Interviewer: What is the target?

Designer: It is a thioredoxin from an unclassified Legionellales bacterium, a member of a family of small disulfide-exchange proteins. The site spans the loop around its active-site cysteines and neighbouring loops and helices.

Interviewer: The binder is a nanobody, and residues are numbered sequentially along each chain.

The target sequence is: MSKNMTAVNDSNFATEVLQAEVPVLVDFWAEWCGPCKALTPILEDVAALYPNVKFVKLNIDESTSTPAKHGIRAIPTLILFKDGEAKISKTGALTKSQLTSLLDENI

The starting binder is: QVQLVESGGGLVQAGGSLRLSCAASGSTSNIYRMGWYRQAPGKQRELVAAILDDGTTSYADSVKGRFTISRDNAKNTVYLQMNSLKPGDTAVYYCNLDKVEPGYLLSYWGQGTQVTVSS

Folding the sequences together gives this model.
């Protein structure tokens, strides 16, 4: 089972992520980033397993303010937001089991 | 660690040209992508141009045909030739570099160089 990820940007990050009533996993990525593109199908598969978690992606070239505010220096980086606060941040490609463990431990 | 040193900024009249340079030093193995971003006062930082280790280039639409990015891999240096400058090009220009690491890309940034285009 797979689920496409919704794009967010600097203009709607507060509404779509910080003010969300469910946990939000944000994937910081870029089109030129091979490891980022390898992570995407894994995120889509896991998203289908967690219907109460919102999965979004933010392109760091199209939106530069939000990555700077959250200190993003490496991609891919995943940040899980809950109640408007960053709960955990993980840099680098993850396996499906690593991603499900991260979610189970923090949602 | 990688240090990035920009040079070549300054004041220029509209229609003029400048050439920016950025030299990388330190742990410079596995440099994948070098590029330039800019930030005008009160605006968001934006990608201007980037060049990959294989020579593939990309440009913001606002600078296509006017700016040219190039790199010298032996010197770990990236250049931005800026022609036909407009007042709207006024910004701090930041050099950016991305290195390959296992499973991710790690970004480094310069301190920025001011470009001011007077009308």
């Amino acid at each position: 089972m797979s689920k496409n990820m919704t794009a967010v940007n600097d203009s709607n990050f507060a509404t779509e992520v910080l003010q969300a009533e469910v946990p939000v996993l944000v994937d910081f990525w870029a089109e030129w980033c091979g490891p980022c593109k390898a992570l995407t199908p894994i995120l889509e598969d896991v998203a289908a397993l967690y219907p109460n978690v919102k999965f979004v992606k933010l392109n760091i070239d199209e939106s530069t303010s939000t990555p700077a505010k959250h200190g993003i220096r490496a991609i891919p980086t995943l940040i899980l937001f809950k109640d408007g606060e960053a709960k955990i941040s993980k840099t680098g490609a993850l396996t499906k089991s690593q991603l499900t463990s991260l979610l189970d431990e923090n949602i | 660690q990688v240090q990035l040193v920009e040079s070549g900024g300054g004041l220029v009249q509209a229609g003029g040209s400048l050439r920016l340079s950025c030299a990388a030093s330190g742990s410079t193995s596995n440099i994948y992508r070098m590029g330039w971003y800019r930030q005008a006062p009160g605006k968001q930082r934006e990608l201007v141009a980037a060049i990959l280790d294989d020579g593939t280039t990309s440009y913001a639409d606002s600078v296509k045909g006017r700016f040219t990015i190039s790199r010298d891999n032996a010197k770990n240096t990236v250049y931005l030739q800026m022609n036909s400058l407009k007042p709207g090009d006024t910004a701090v220009y930041y050099c950016n570099l991305d290195k390959v690491e296992p499973g991710y890309l790690l970004s480094y940034w310069g301190q920025g160089t001011q470009v001011t285009v007077s009308s």

How do they meet?

Designer: All structures and outcomes here are computed predictions, plausible but not measured. The binder's CDR1 loop meets target W32 and D61, and its framework touches target D61 and T64. CDR3 lies against target W32 and pairs its backbone with target R73, I75 and A93.

Interviewer: Binder Y32, in CDR1, hydrogen-bonds to the backbone of target W32. Does Y32K undermine what the starting design does well?

Designer: No, it builds on it, with a large predicted gain, and this design becomes the parent sequence. The lysine packs against target W32, as does binder L52. Binder Y37 trades its hydrogen bond to target D61 for contact with T64, binder Q44 reaches target S65, and binder Y104 leaves target G92. These scattered changes suggest that removing the bulky tyrosine lets the nanobody settle more comfortably.

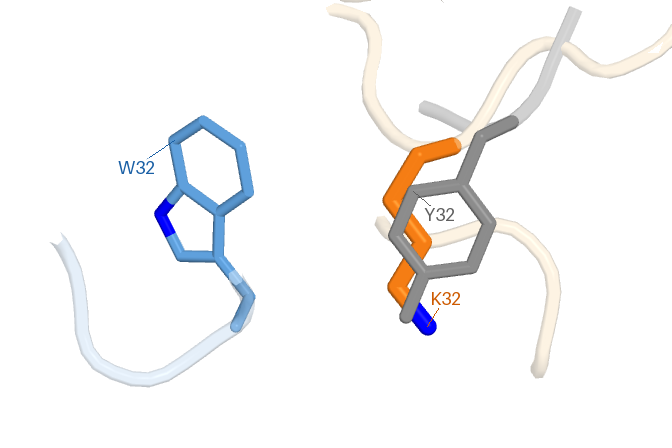
Y32K beside target W32, with the old side chain gray, the new one orange and the target's residues blue. These views use one predicted model apiece and draw its polar contacts as dashes; the text counts only contacts that most of the models share.

Interviewer: Binder S58, in CDR2, has no steady contact with the target. Could S58N cost some grip?

Designer: No, the predicted grip stays as before. The asparagine only grazes target D61, probably too lightly to matter. The parent sequence keeps serine.

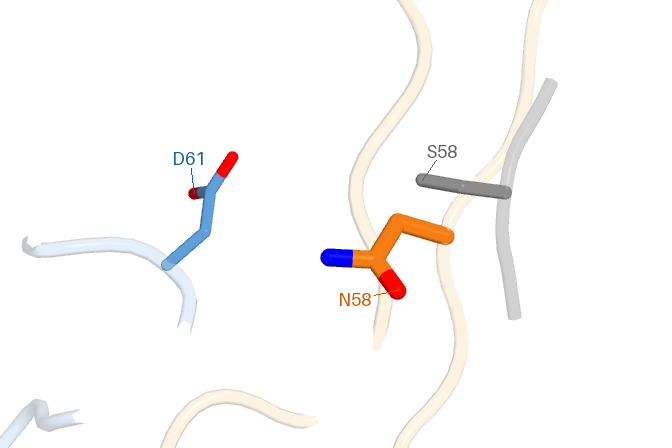
S58N with target D61.

Interviewer: In CDR3, binder L105 rests against target W32, C33 and P35, and forms a backbone hydrogen bond with I75. Does L105V make the binder stick better?

Designer: No, modelled binding stays roughly where it was, so leucine remains. Valine no longer reaches target P35 but keeps the other contacts. A smaller hydrophobic side chain seems sufficient while the backbone pairing holds.

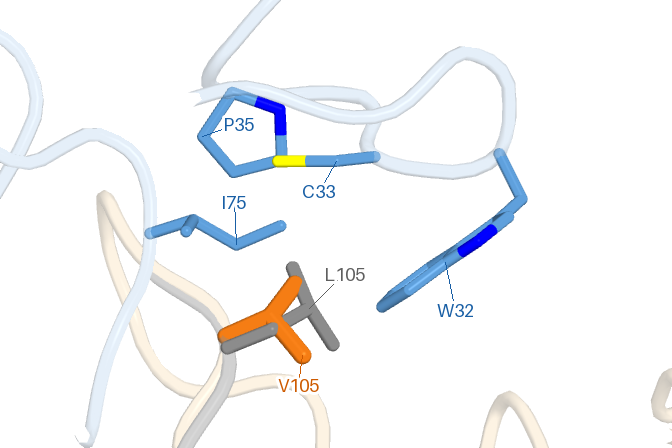
L105V among target W32, C33, P35 and I75.

Interviewer: Binder S107, also in CDR3, touches target R73 and pairs with it backbone to backbone. After S107R, how well is the binder expected to bind?

Designer: Probably about as well as before, and serine stays. Arginine keeps those interactions and extends to target I60. The extra reach brings no clear benefit, perhaps because the backbone does most of the work here.

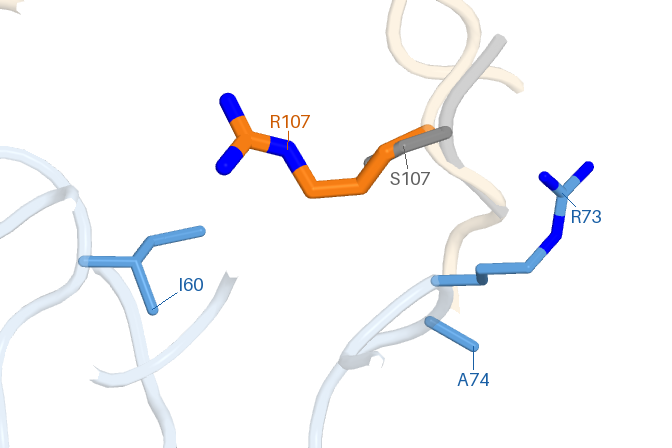
S107R near target I60, R73 and A74.

Interviewer: Binder D98, in CDR3, lies against target W32. Does D98Y undermine the parent sequence's strengths?

Designer: No, it adds to them. Predicted binding improves, and this becomes the parent sequence, carrying Y32K and D98Y. Tyrosine contacts target W32, I60 and I75, while binder S107 gains hydrogen bonds with target R73. That tryptophan and those isoleucines form a hydrophobic patch, which a broad ring plausibly covers better than a short, charged aspartate that prefers water.

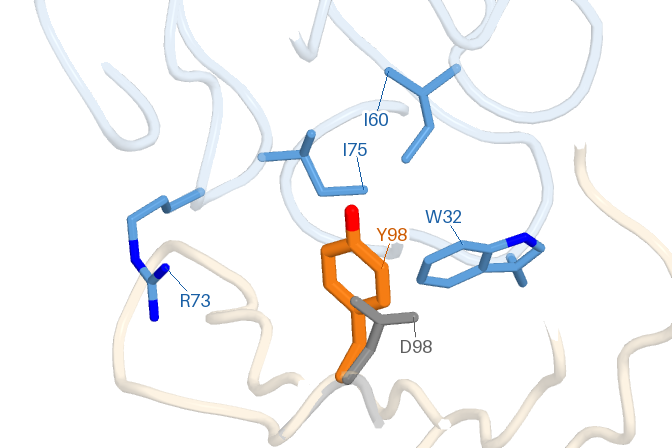
D98Y with target W32, I60, R73 and I75.

Interviewer: Binder S107 now hydrogen-bonds to target R73 through both backbone and side chain. Could S107D loosen the hold?

Designer: No, the computed hold is about the same, and the mutation is not kept. Aspartate preserves the backbone pairing, packs against target R73 and forms a salt bridge with it, but loses serine's side-chain bond to that residue's backbone. The exchange may simply be even, since salt bridges near water often add little.

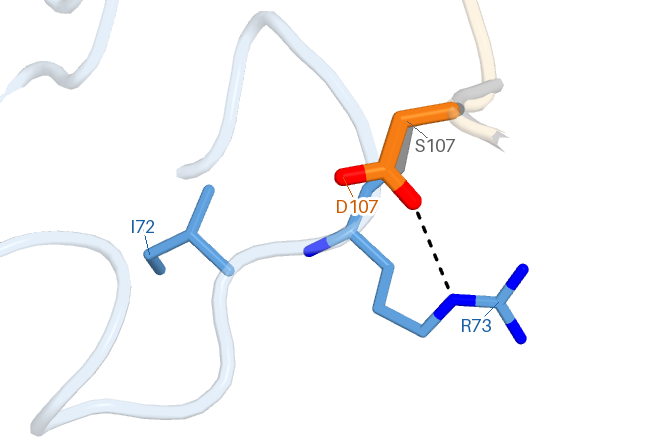
S107D beside target I72 and R73.

Interviewer: Binder L52, in CDR2, leans on target W32. In your view, does L52I improve binding?

Designer: No, predicted binding hardly moves, so leucine stays. Isoleucine touches the same tryptophan. The two are alike in size and hydrophobicity, and this contact apparently tolerates either branching pattern.

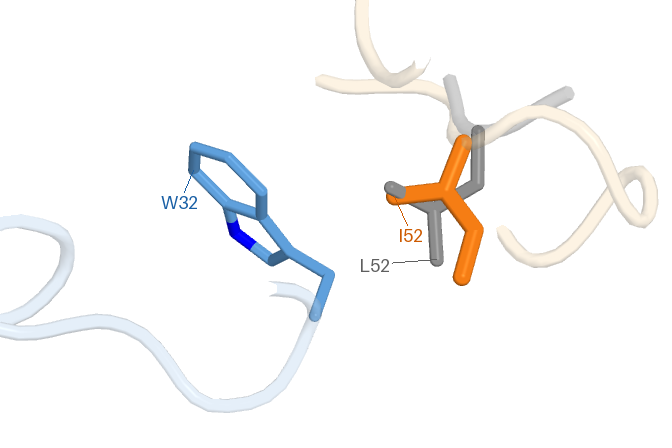
L52I against target W32.

Interviewer: Binder R33, in CDR1, packs against target W32 and makes a salt bridge with D61. How does the design fare after R33N?

Designer: It is predicted to bind less well, so the parent sequence keeps arginine. Asparagine still touches target W32, but the salt bridge is gone. A short, neutral side chain cannot balance the negative charge of target D61, which likely explains the drop.

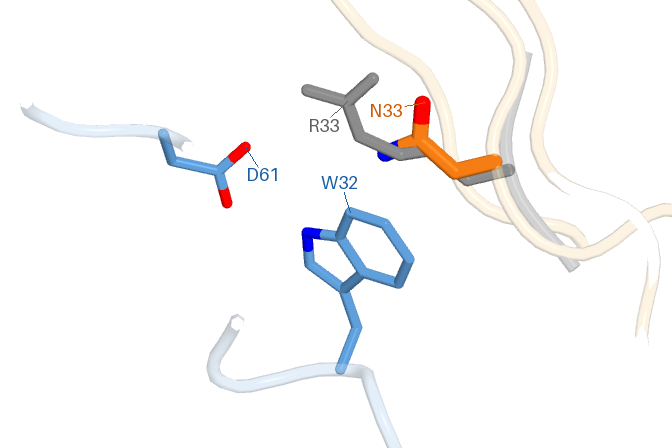
R33N with target W32 and D61.

Interviewer: Binder L106, in CDR3, sits against target R73. Does L106F undercut the parent sequence?

Designer: No, it keeps pace in the predictions, and leucine is retained. Phenylalanine contacts target R73 and also A74. There seems to be room for a ring, but little reward for filling it.

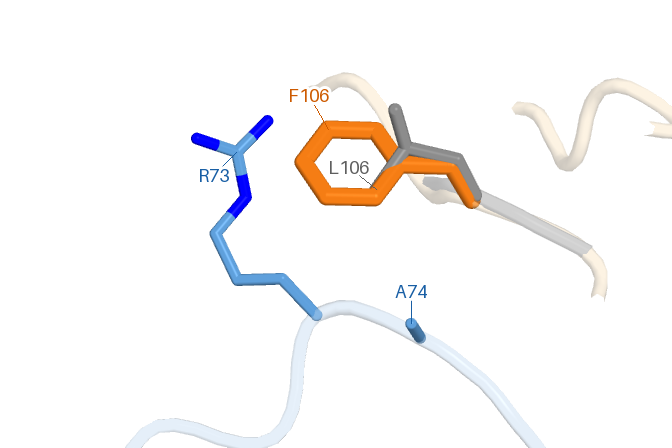
L106F next to target R73 and A74.

Interviewer: Binder Y98 covers target W32, I60 and I75. Could Y98F cost some of that grip?

Designer: No, the expected grip holds steady, and tyrosine stays. Phenylalanine covers the same patch. Binder L106 picks up target A74, while binder S107 loses a hydrogen bond to target R73. Since phenylalanine is tyrosine without the hydroxyl, the ring appears to be the useful part.

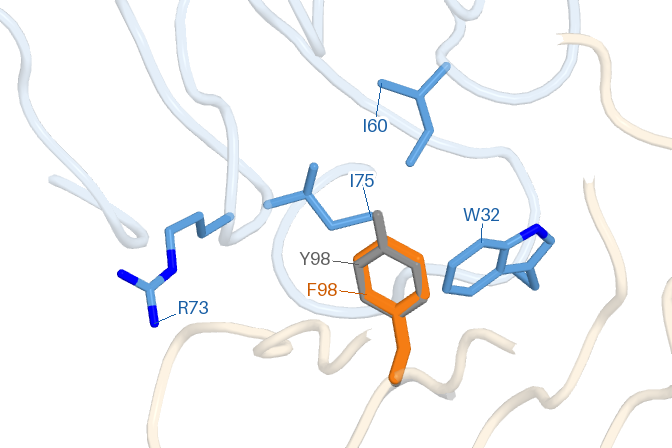
Y98F with target W32, I60, R73 and I75.

Interviewer: Binder K32 rests on target W32. Does K32E make the binder stick better?

Designer: No, computed binding is roughly unchanged, and lysine remains. Glutamate reverses the charge and only brushes the tryptophan. That suggests the earlier gain owes more to removing tyrosine than to lysine's charge or packing.

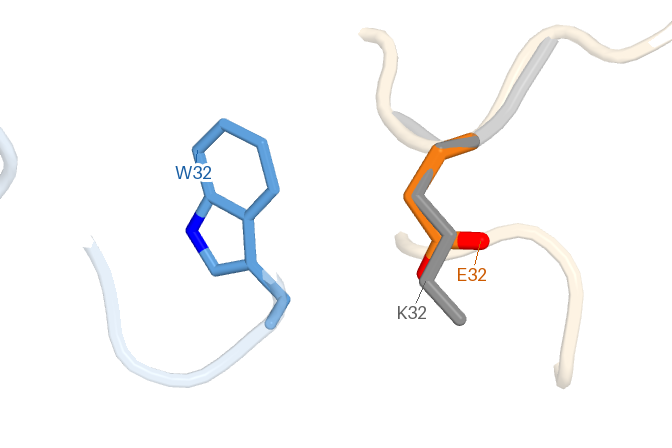
K32E beside target W32.

Interviewer: In the current parent sequence, binder L105 contacts target W32 and P35 and pairs with the backbone of I75. After L105P, how well does it bind?

Designer: Far less well, by prediction, so leucine stays. No reliable bound arrangement emerges, which leaves no new contacts to describe. Proline lacks a backbone amide hydrogen and restricts the chain's shape, so it plausibly disrupts the pairing with target I75.

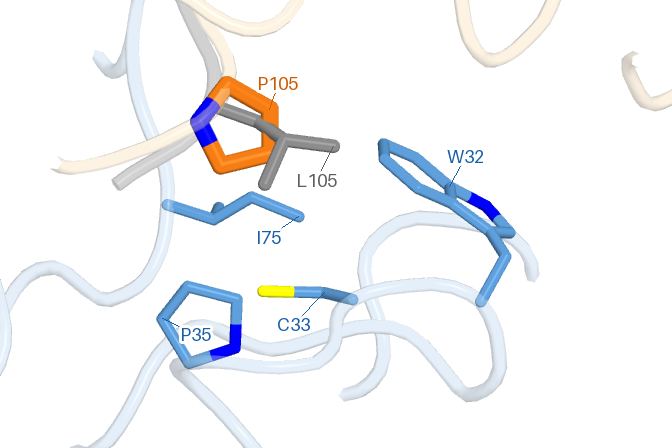
L105P with target W32, C33, P35 and I75.

Interviewer: Binder G103, in CDR3, makes a backbone hydrogen bond with target A93. Does G103K undermine the interface?

Designer: No, the design is predicted to keep level, and glycine is retained. The bond to target A93 survives. Binder Y104 gains contact with target A74 and G92, while binder S107 gives up a hydrogen bond to target R73. The position seems to contribute through its backbone, without needing glycine's flexibility.

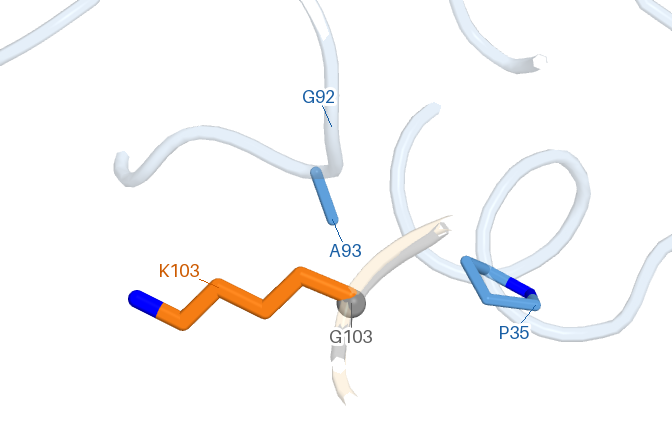
G103K near target P35, G92 and A93.

Interviewer: Returning to binder Y98, which spans target W32, I60 and I75, could Y98I weaken the grip?

Designer: Yes, the modelled grip loosens sharply, and the parent sequence keeps tyrosine. Isoleucine reaches only target W32. Binder L105 also loses target P35, and binder S107 loses a hydrogen bond to target R73, though it now packs there and binder Y104 touches target A74. Hydrophobicity alone seems insufficient. Like aspartate, isoleucine is probably too short to span the patch that either aromatic ring covers.

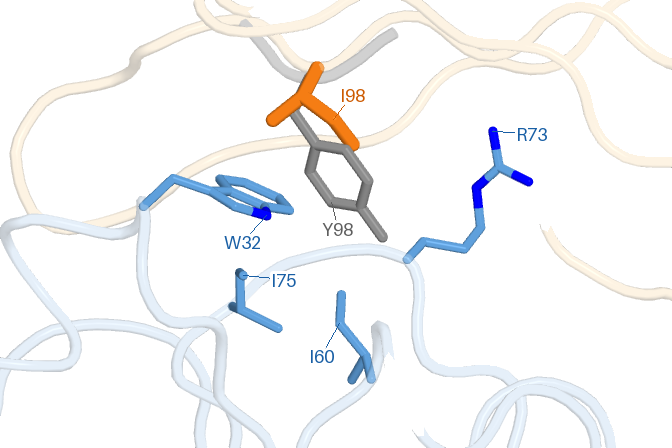
Y98I with target W32, I60, R73 and I75.

Interviewer: Binder R33 lies on target W32 and pairs with the charge of D61. Would you say R33M improves binding?

Designer: No, it makes predicted binding worse, so arginine stays. Methionine is long and flexible and keeps the tryptophan contact, but it cannot form the salt bridge. With both a polar and a nonpolar neutral replacement falling short, the positive charge looks like what matters.

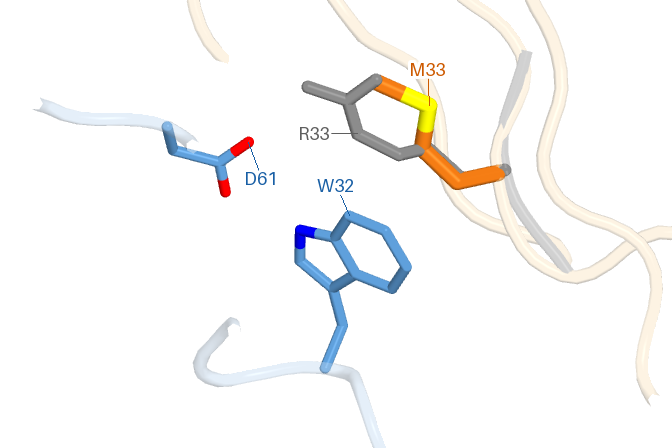
R33M with target W32 and D61.

Interviewer: Binder L105 sits against target W32 and P35, with its backbone bonded to I75. Where does L105F leave binding?

Designer: Probably weaker than before, according to the prediction, and leucine is kept. Phenylalanine retains those contacts and adds target C33, and binder Y104 touches target A74. However, binder G103 loses its backbone bond to target A93. The ring may be too bulky for a spot that suits leucine or valine, nudging the loop out of place.

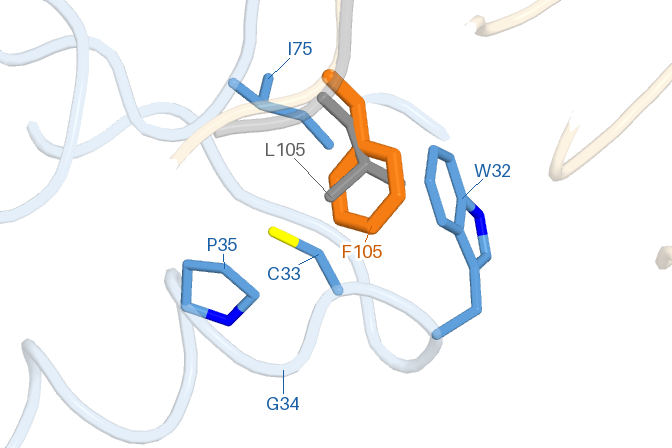
L105F among target W32, C33, G34, P35 and I75.

Interviewer: Binder Y104, in CDR3, touches target T91. Does Y104L undermine what the parent sequence does well?

Designer: No, it is expected to keep pace, and tyrosine remains. Leucine contacts target G92 instead, and binder S107 packs against target R73. The contacts of position 104 shift from design to design, which suggests a loose fit with no strict need for a ring.

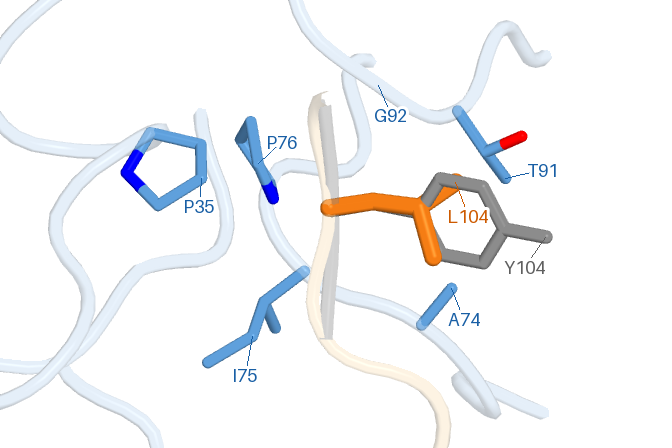
Y104L with target P35, A74, I75, P76, T91 and G92.

Interviewer: Which design comes out best overall?

Designer: The one carrying Y32K and D98Y. It is predicted to bind far better than the starting design, and its modelled interface is confident.

Its sequence is: QVQLVESGGGLVQAGGSLRLSCAASGSTSNIKRMGWYRQAPGKQRELVAAILDDGTTSYADSVKGRFTISRDNAKNTVYLQMNSLKPGDTAVYYCNLYKVEPGYLLSYWGQGTQVTVSS

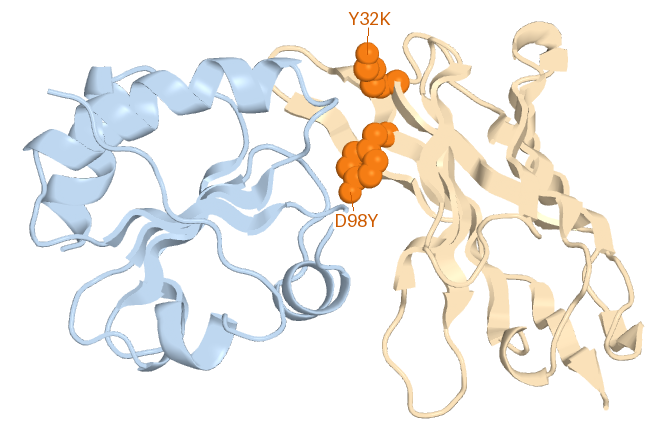
The whole final complex, with the target pale blue, the binder pale orange and the side chains that differ from the start as orange spheres.

Interviewer: So what does this target want from a binder?

Designer: The predictions favor an interface built around target W32, which binder positions 32, 33, 52, 98 and 105 all touch. They favor an aromatic ring at binder 98, tyrosine or phenylalanine, that reaches on to target I60 and I75. They favor arginine at binder 33 to pair with target D61, and a modest aliphatic side chain, leucine or valine, at binder 105. At binder 32, either lysine or glutamate serves.

They also favor keeping the backbone hydrogen bonds from binder 103, 105 and 107 to target A93, I75 and R73. Binder positions 52, 58, 103, 104, 106 and 107 tolerate the replacements tried, but extra contacts there bring no clear gain. What the predictions disfavor in the binder is tyrosine at 32, a neutral residue at 33, aspartate or isoleucine at 98, and phenylalanine or especially proline at 105.